User: The target is the sulfurtransferase TusA: MGDATDIKPDSILDVKGLCCPMPVVKAKKAIDGLEQGQIMEIIGTDAGSKGDIPAWAKRAGHEFIGSTEENGGEVFHFFVKKG
The starting nanobody is: EVQLVESGGGLVQPGGSLRLSCAASGRTDSILFEAWYRQAPGKGRELVAGILDSGSIYYADSVKGRFTISRDNAKNTLYLQMNSLRPEDTAVYYCAALSLEPTDDSGRSLSLYFYWGQGTLVTVSS

Predicted starting complex, target first:
């Protein structure tokens, strides 16, 4: 049971297997297609994204809501609200 | 816009060391990611090492433990220390910067721009 598992995203971006900087590059492209207030879930395997996604979201004017992990910390789920 | 100028490439024997430098100028405050890429003859360009503005550092598996990326913020210079060089490290090494910049006058629309240096050749051969 995880708190972030209750979040229902409007969009899901799969960046598993991609490494720096591609998760951020693809996240920026995807969130540009969303409306203000919509939530995007980003699913990846790059541990650097734990810092990268929140920093990018803040710099780009979006809200980082939270994250979860699965498969023993191999897969990360990030939730970002379009600002 | 951002300008990048690499230096430090050359010919070195296997097991040797080189230090690459990348001097950045222009609108460096918009940079999200600075990195070294390389391209071996007949191959695609691959990411070698990178630093995000968050402080996160990435290394390709092929260079972990041998290469170290660092940045001197006072000099606006990115470095790649390459130790224990192997013939397979032979490539043109490129400095790159990824910037998040306004697309138009409104400032609401942002785009990602990649900037590249001209490349510096590293040859590892006996």
């Amino acid at each position: 049971m995880g708190d972030a598992t209750d979040i229902k995203p409007d969009s899901i971006l799969d960046v598993k297997g991609l490494c720096c900087p591609m998760p951020v590059v693809k996240a920026k492209k995807a969130i540009d297609g969303l409306e203000q207030g919509q939530i995007m879930e980003i699913i990846g395997t790059d541990a650097g994204s734990k810092g990268d996604i929140p920093a990018w979201a803040k710099r780009a004017g979006h809200e980082f809501i939270g994250s979860t992990e699965e498969n023993g910390g191999e897969v990360f789920h990030f939730f970002v609200k379009k600002g | 816009e951002v300008q990048l100028v690499e230096s430090g490439g050359g010919l070195v024997q296997p097991g040797g060391s080189l230090r690459l430098s990348c001097a950045a100028s222009g609108r460096t405050d918009s940079i999200l990611f600075e990195a070294w890429y390389r391209q071996a003859p007949g191959k695609g360009r691959e990411l070698v090492a990178g630093i995000l503005d968050s402080g996160s550092i990435y290394y390709a598996d092929s260079v972990k433990g041998r290469f170290t990326i660092s940045r001197d913020n006072a000099k606006n210079t990115l470095y790649l220390q390459m130790n224990s060089l192997r013939p397979e490290d032979t490539a043109v090494y490129y400095c790159a910067a990824l910037s998040l910049e306004p697309t138009d006058d409104s400032g609401r629309s942002l785009s990602l721009y990649f900037y590249w240096g001209q490349g510096t050749l590293v040859t590892v051969s006996s």

Advisor: All structures and binding effects described here are computed, not measured.

User: With residues numbered sequentially along each chain, what does changing the nanobody's serine 54 to histidine do?

Advisor: Ser54, in CDR2, hydrogen bonds to the target's Asp52. With histidine, predicted affinity decreases, and the parent sequence stays. The variant has no reliable modelled pose, but the ring may be too bulky to take over serine's bond.

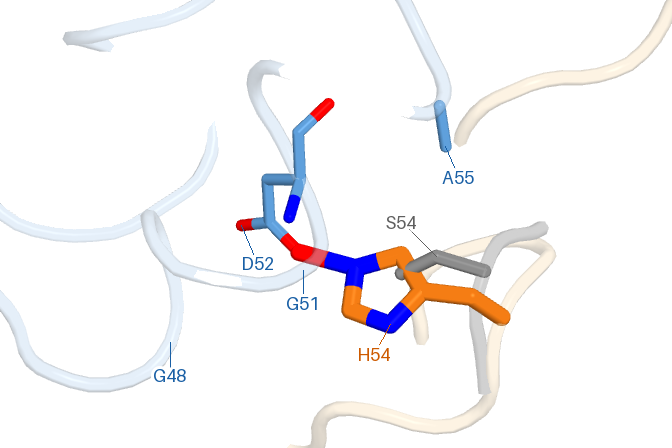
Serine 54 to histidine near target Gly48, Gly51, Asp52 and Ala55, with the old side chain gray, the new one orange and target residues blue. Here and below, any dashes link polar atoms that lie close in one sampled model; the description keeps to bonds found in a majority of the models.

User: What about serine 30 to leucine with arginine 108 to glutamate?

Advisor: Ser30 in CDR1 only grazes the target's Arg59, and Arg108 in CDR3 makes no lasting contact. Predicted affinity is essentially unchanged, so neither replacement is kept. The new pose is uncertain, though both positions seem peripheral.

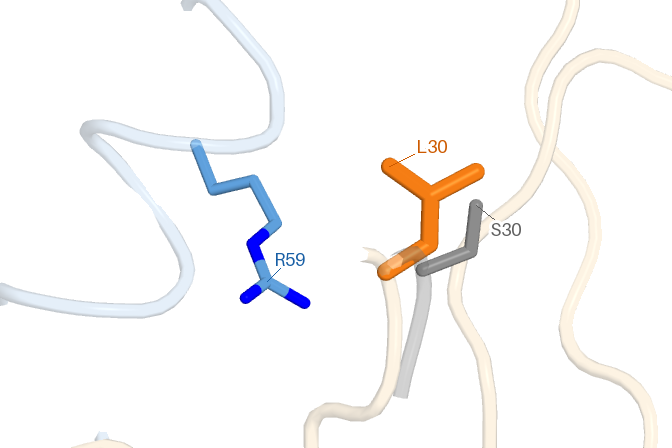
Serine 30 to leucine beside target Arg59.

User: And serine 111 to glutamate?

Advisor: Ser111 in CDR3 just brushes the target's Lys28. Predicted affinity increases, and this variant becomes the parent sequence. Glu111 forms a salt bridge with that helical lysine, which probably outweighs repulsion from the target's nearby Asp32. At target Arg59, binder Ser30 gains a backbone hydrogen bond while Leu32 loses its packing.

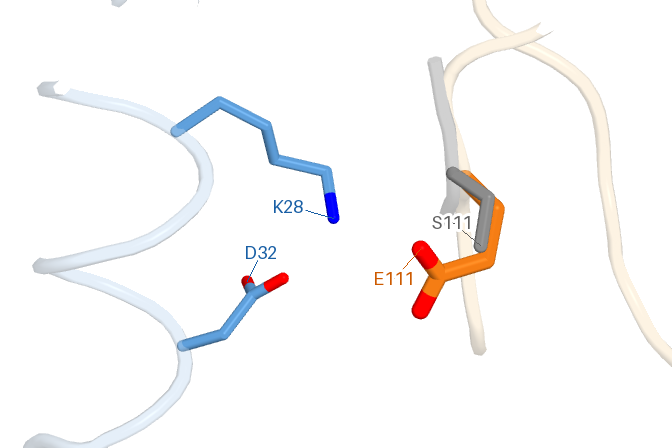
Serine 111 to glutamate with target Lys28 and Asp32.

User: What happens with leucine 110 to serine plus glutamate 111 to serine?

Advisor: Leu110 in CDR3 rests against the target's Ala60 and has a backbone hydrogen bond to Lys28, the salt-bridge partner of binder Glu111. The predicted loss is large, with no dependable pose, and the pair is dropped. Removing both the charge pairing and a hydrophobic contact is a likely cause, but the share due to position 110 is not isolated.

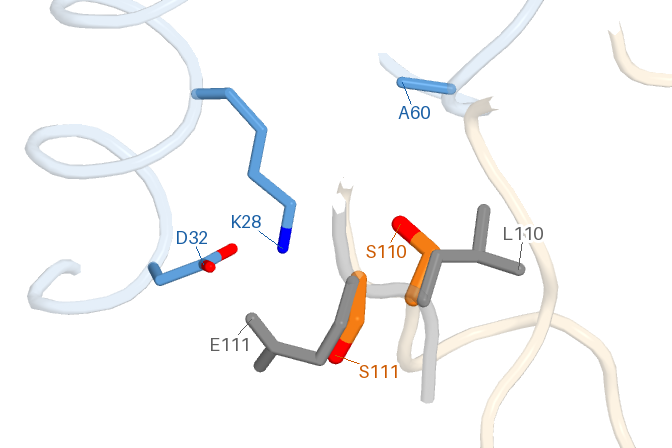
Leucine 110 to serine and glutamate 111 to serine near target Lys28, Asp32 and Ala60.

User: How about aspartate 29 to phenylalanine with serine 54 to glycine?

Advisor: Asp29 in CDR1 has a backbone hydrogen bond to target Arg59, and Ser54 bonds to target Asp52. The variant is predicted to bind more weakly and is set aside. Phe29 finds no stable partner, while Gly54 only skims the target's Gly51, Asp52 and Ala55. Binder Asp53 now packs against Arg59, and Ser30 bonds to it by side chain instead of backbone, apparently too little to offset the two lost bonds.

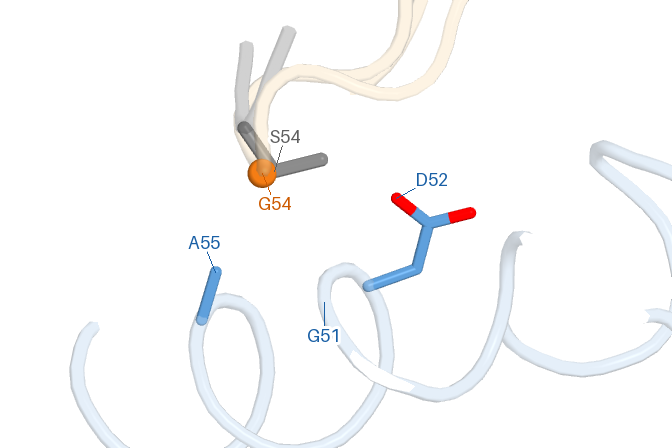
Serine 54 to glycine with target Gly51, Asp52 and Ala55.

User: What does tyrosine 58 to lysine do?

Advisor: Tyr58 in CDR2 lies against Cys19 and Cys20 in a target loop. Predicted affinity decreases sharply, so tyrosine stays. No trustworthy pose emerges, but a flexible, positively charged side chain may suit this uncharged patch poorly.

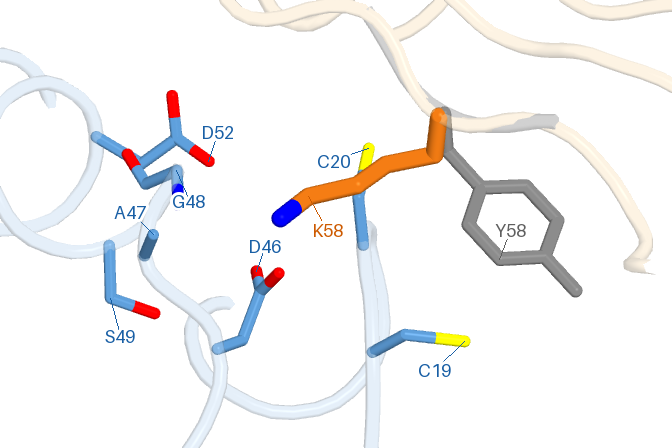
Tyrosine 58 to lysine, laid onto the parent sequence's pose, near target residues including Cys19, Cys20 and Asp52.

User: And leucine 52 to tryptophan?

Advisor: The binder's Leu52, in CDR2, contacts the target's Cys20 and Asp52. Predicted affinity holds about level, and the parent sequence stands. Tryptophan extends the packing to target Pro21 and Val24 and hydrogen bonds to Asp52, while binder Leu32 returns to target Arg59. However, binder Ser54 loses its own bond to Asp52, so the changes may cancel.

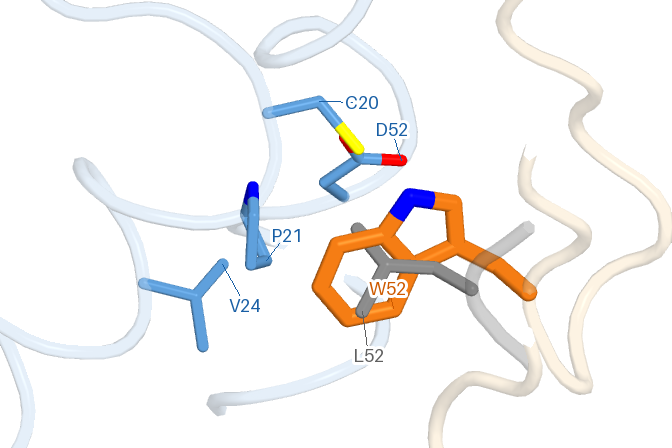
Leucine 52 to tryptophan among target Cys20, Pro21, Val24 and Asp52.

User: What about leucine 52 to glycine?

Advisor: This removes the side chain lying against target Cys20 and Asp52. The result is a predicted gain, and the replacement is carried forward. Gly52 itself hardly reaches the target, but binder Leu32, Ser54 and Leu98 gain packing against target Arg59, Gly51 and Pro21, respectively. A small residue here may let its neighbours settle closer.

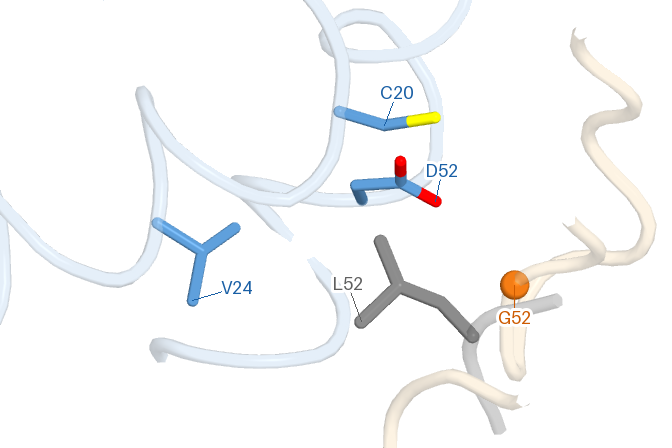
Leucine 52 to glycine near target Cys20, Val24 and Asp52.

User: How does serine 54 to threonine fare with leucine 100 to phenylalanine?

Advisor: Ser54 now touches target Gly51 as well as bonding to Asp52, and Leu100 in CDR3 sits against target Arg59 and Ala60. The variant is predicted to bind far more weakly and is discarded. Its pose is unresolved. Either larger side chain could crowd the target helix, and their effects cannot be separated.

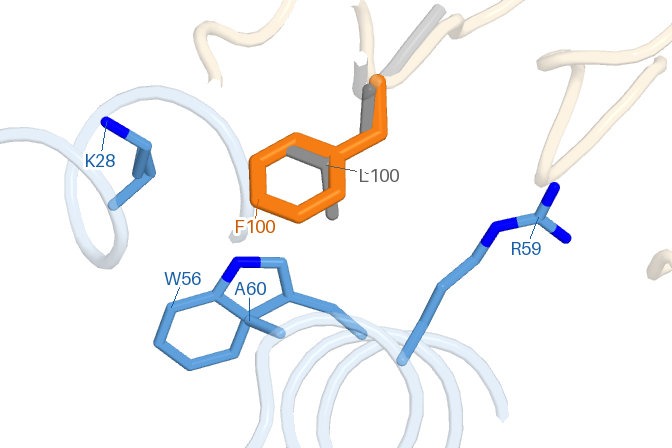
Leucine 100 to phenylalanine with target Lys28, Trp56, Arg59 and Ala60.

User: And leucine 112 to histidine?

Advisor: Leu112 in CDR3 nestles against Val25 and Lys28 on a target helix. There is a large predicted loss, so leucine remains. The variant cannot be placed reliably, but a polar ring probably matches valine and the hydrocarbon stretch of lysine poorly.

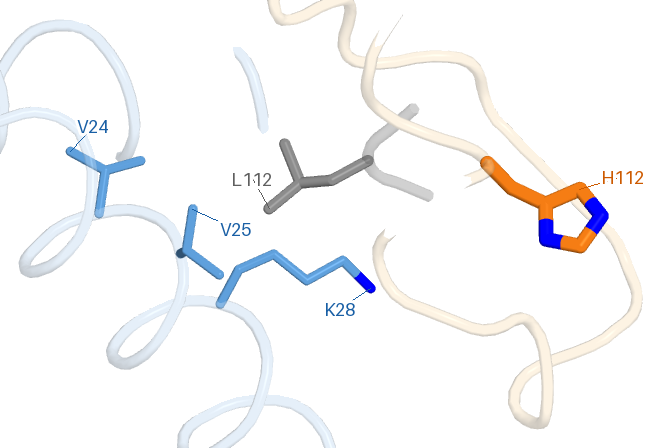
Leucine 112 to histidine, laid onto the parent sequence's pose, beside target Val24, Val25 and Lys28.

User: What does serine 56 to arginine do?

Advisor: Ser56 in CDR2 touches target Gly48 and hydrogen bonds to Asp52. Predicted affinity decreases, and serine is retained. Arg56 lies against target Ala47 and Gly48, and binder Asp53 picks up contact with target Ala55. Despite its opposite charge, arginine does not pair with Asp52, suggesting that it is too long to replace serine's bond.

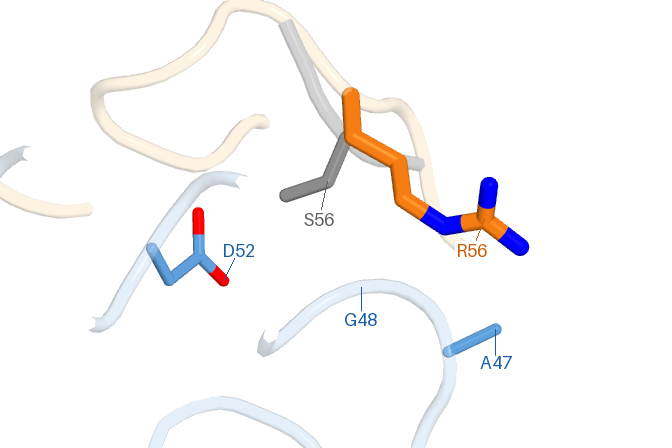
Serine 56 to arginine near target Ala47, Gly48 and Asp52.

User: What about serine 54 to glutamate with leucine 110 to isoleucine?

Advisor: Ser54 engages target Gly51 and Asp52, while Leu110 engages target Lys28 and Ala60. Predicted affinity decreases steeply, leaving no credible pose, and neither replacement is kept. Glutamate may be repelled by Asp52, although isoleucine's different branching could also contribute.

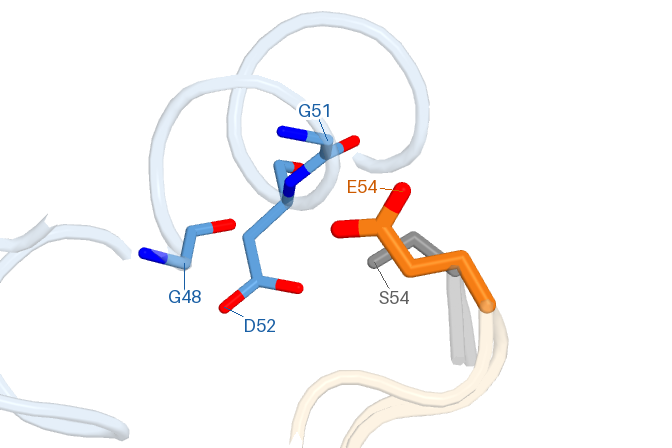
Serine 54 to glutamate with target Gly48, Gly51 and Asp52.

User: And serine 56 to lysine?

Advisor: Ser56 still contacts target Gly48 and bonds to Asp52. This variant is predicted to bind more weakly, so the parent sequence stays. Lys56 keeps only the Gly48 contact, and binder Tyr58 comes away from target Cys19. As with arginine, a long positive side chain seems a poor substitute for a short hydrogen-bond donor.

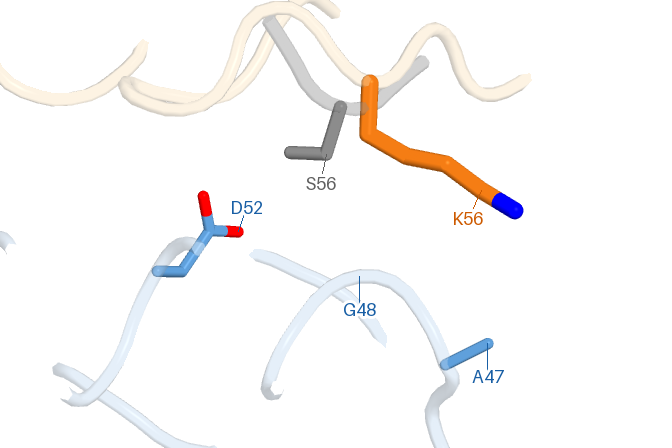
Serine 56 to lysine beside target Ala47, Gly48 and Asp52.

User: What happens with glycine 52 to alanine plus phenylalanine 114 to tryptophan?

Advisor: Binder Gly52 is only in faint contact with target Asp52, and Phe114 in CDR3 leans on target Pro21. Predicted affinity increases, and both replacements enter the parent sequence. Ala52 remains a marginal contact, Trp114 stays on Pro21, and binder Ser56 gains a hydrogen bond to the backbone of target Gly48. The broader ring may cover proline better, or alanine may steady CDR2, but neither can be credited alone.

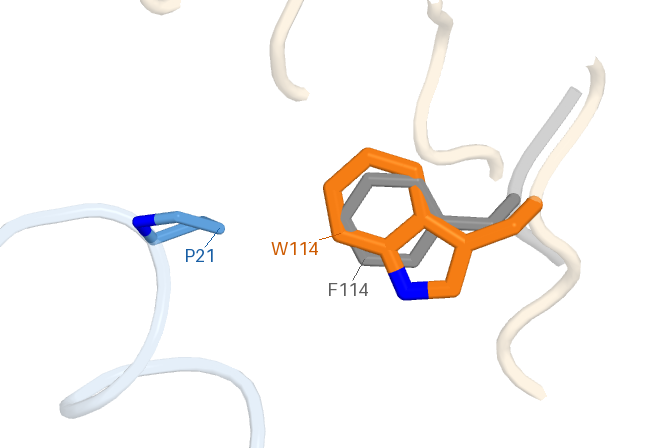
Phenylalanine 114 to tryptophan beside target Pro21.

User: How about leucine 32 to isoleucine with tyrosine 58 to asparagine?

Advisor: Leu32 in CDR1 lies along target Arg59, and Tyr58 rests on target Cys19. The variant is predicted to bind more tightly and becomes the parent sequence. Ile32 keeps the Arg59 contact, and Asn58 hydrogen bonds to the backbone of target Cys20, while binder Leu100 leaves target Ala60. The new bond is a plausible contributor, though isoleucine's fit may matter too.

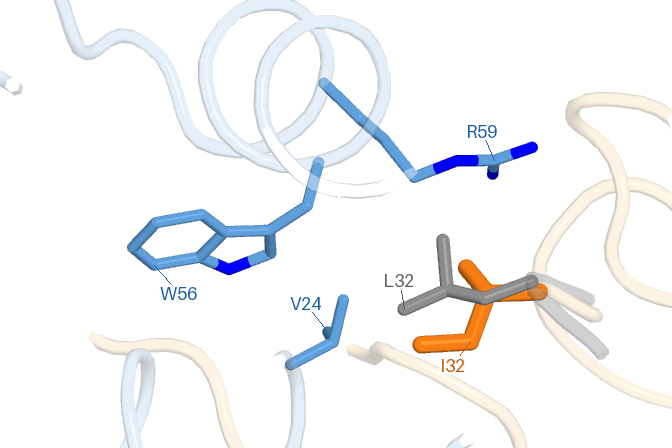
Leucine 32 to isoleucine with target Val24, Trp56 and Arg59.

User: What does serine 56 to lysine do in this parent sequence?

Advisor: Ser56 now sits against target Gly48 and bonds to both its backbone and Asp52. This time the predicted loss is large, and serine stays. Lys56 scarcely reaches Gly48, and binder Asn58 loses its bond to target Cys20. The cost is probably greater because more hydrogen bonding now depends on serine.

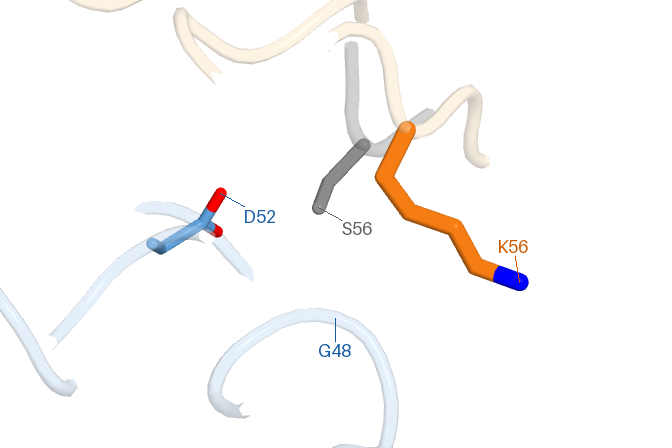
Serine 56 to lysine near target Gly48 and Asp52.

User: And phenylalanine 33 to methionine?

Advisor: Phe33 in CDR1 covers the target's Cys20 and Pro21. Predicted affinity decreases greatly, so phenylalanine is retained. Met33 keeps both contacts and adds target Val24 and Asp52, while binder Leu100 shifts from target Lys28 to Ala60. These contacts do not explain the loss, although the ring's rigid, flat shape may matter.

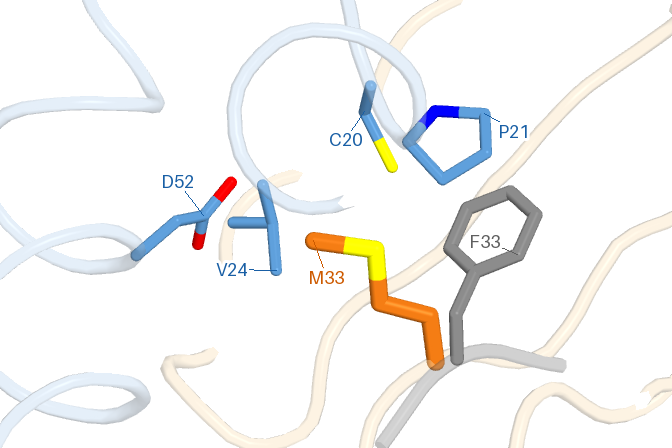
Phenylalanine 33 to methionine among target Cys20, Pro21, Val24 and Asp52.

User: Which sequence comes out best overall?

Advisor: The predictions favor this one: EVQLVESGGGLVQPGGSLRLSCAASGRTDSIIFEAWYRQAPGKGRELVAGIADSGSINYADSVKGRFTISRDNAKNTLYLQMNSLRPEDTAVYYCAALSLEPTDDSGRSLELYWYWGQGTLVTVSS

It differs from the start by leucine 32 to isoleucine, leucine 52 to alanine, tyrosine 58 to asparagine, serine 111 to glutamate and phenylalanine 114 to tryptophan. It is predicted to bind far more tightly, with a confidently modelled interface.

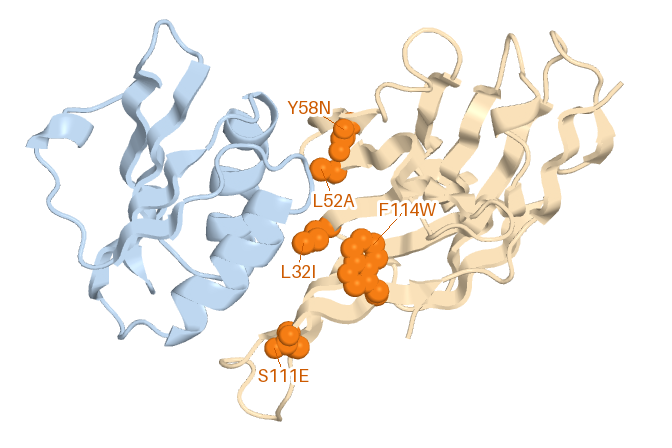
The final complex, with TusA pale blue, the nanobody pale orange and side chains that differ from the start as orange spheres.

User: What does this target want from a binder?

Advisor: Around the target's Gly48 and Asp52, the predictions favor small CDR2 residues: hydrogen-bonding serines at 54 and 56, and glycine or alanine at 52. At the target's Cys20 and Pro21, they favor packing from binder Phe33, Leu98 and an aromatic residue at 114, with Asn58 bonding to the backbone. Around target Lys28, they favor binder leucines at 100, 110 and 112 and a negative charge at 111. Target Arg59 is held by the binder's Asp53 salt bridge, Ile32 side chain and Asp29 backbone.

The predictions argue against long positive side chains at binder positions 56 and 58, histidine at 54 or 112, and methionine at 33. Other replacements at 54, and those at 100 and 110, also look unfavorable, though they appear only in pairs. Additional contacts alone do not ensure a predicted gain, especially when they displace a serine's hydrogen bond to the target's Asp52.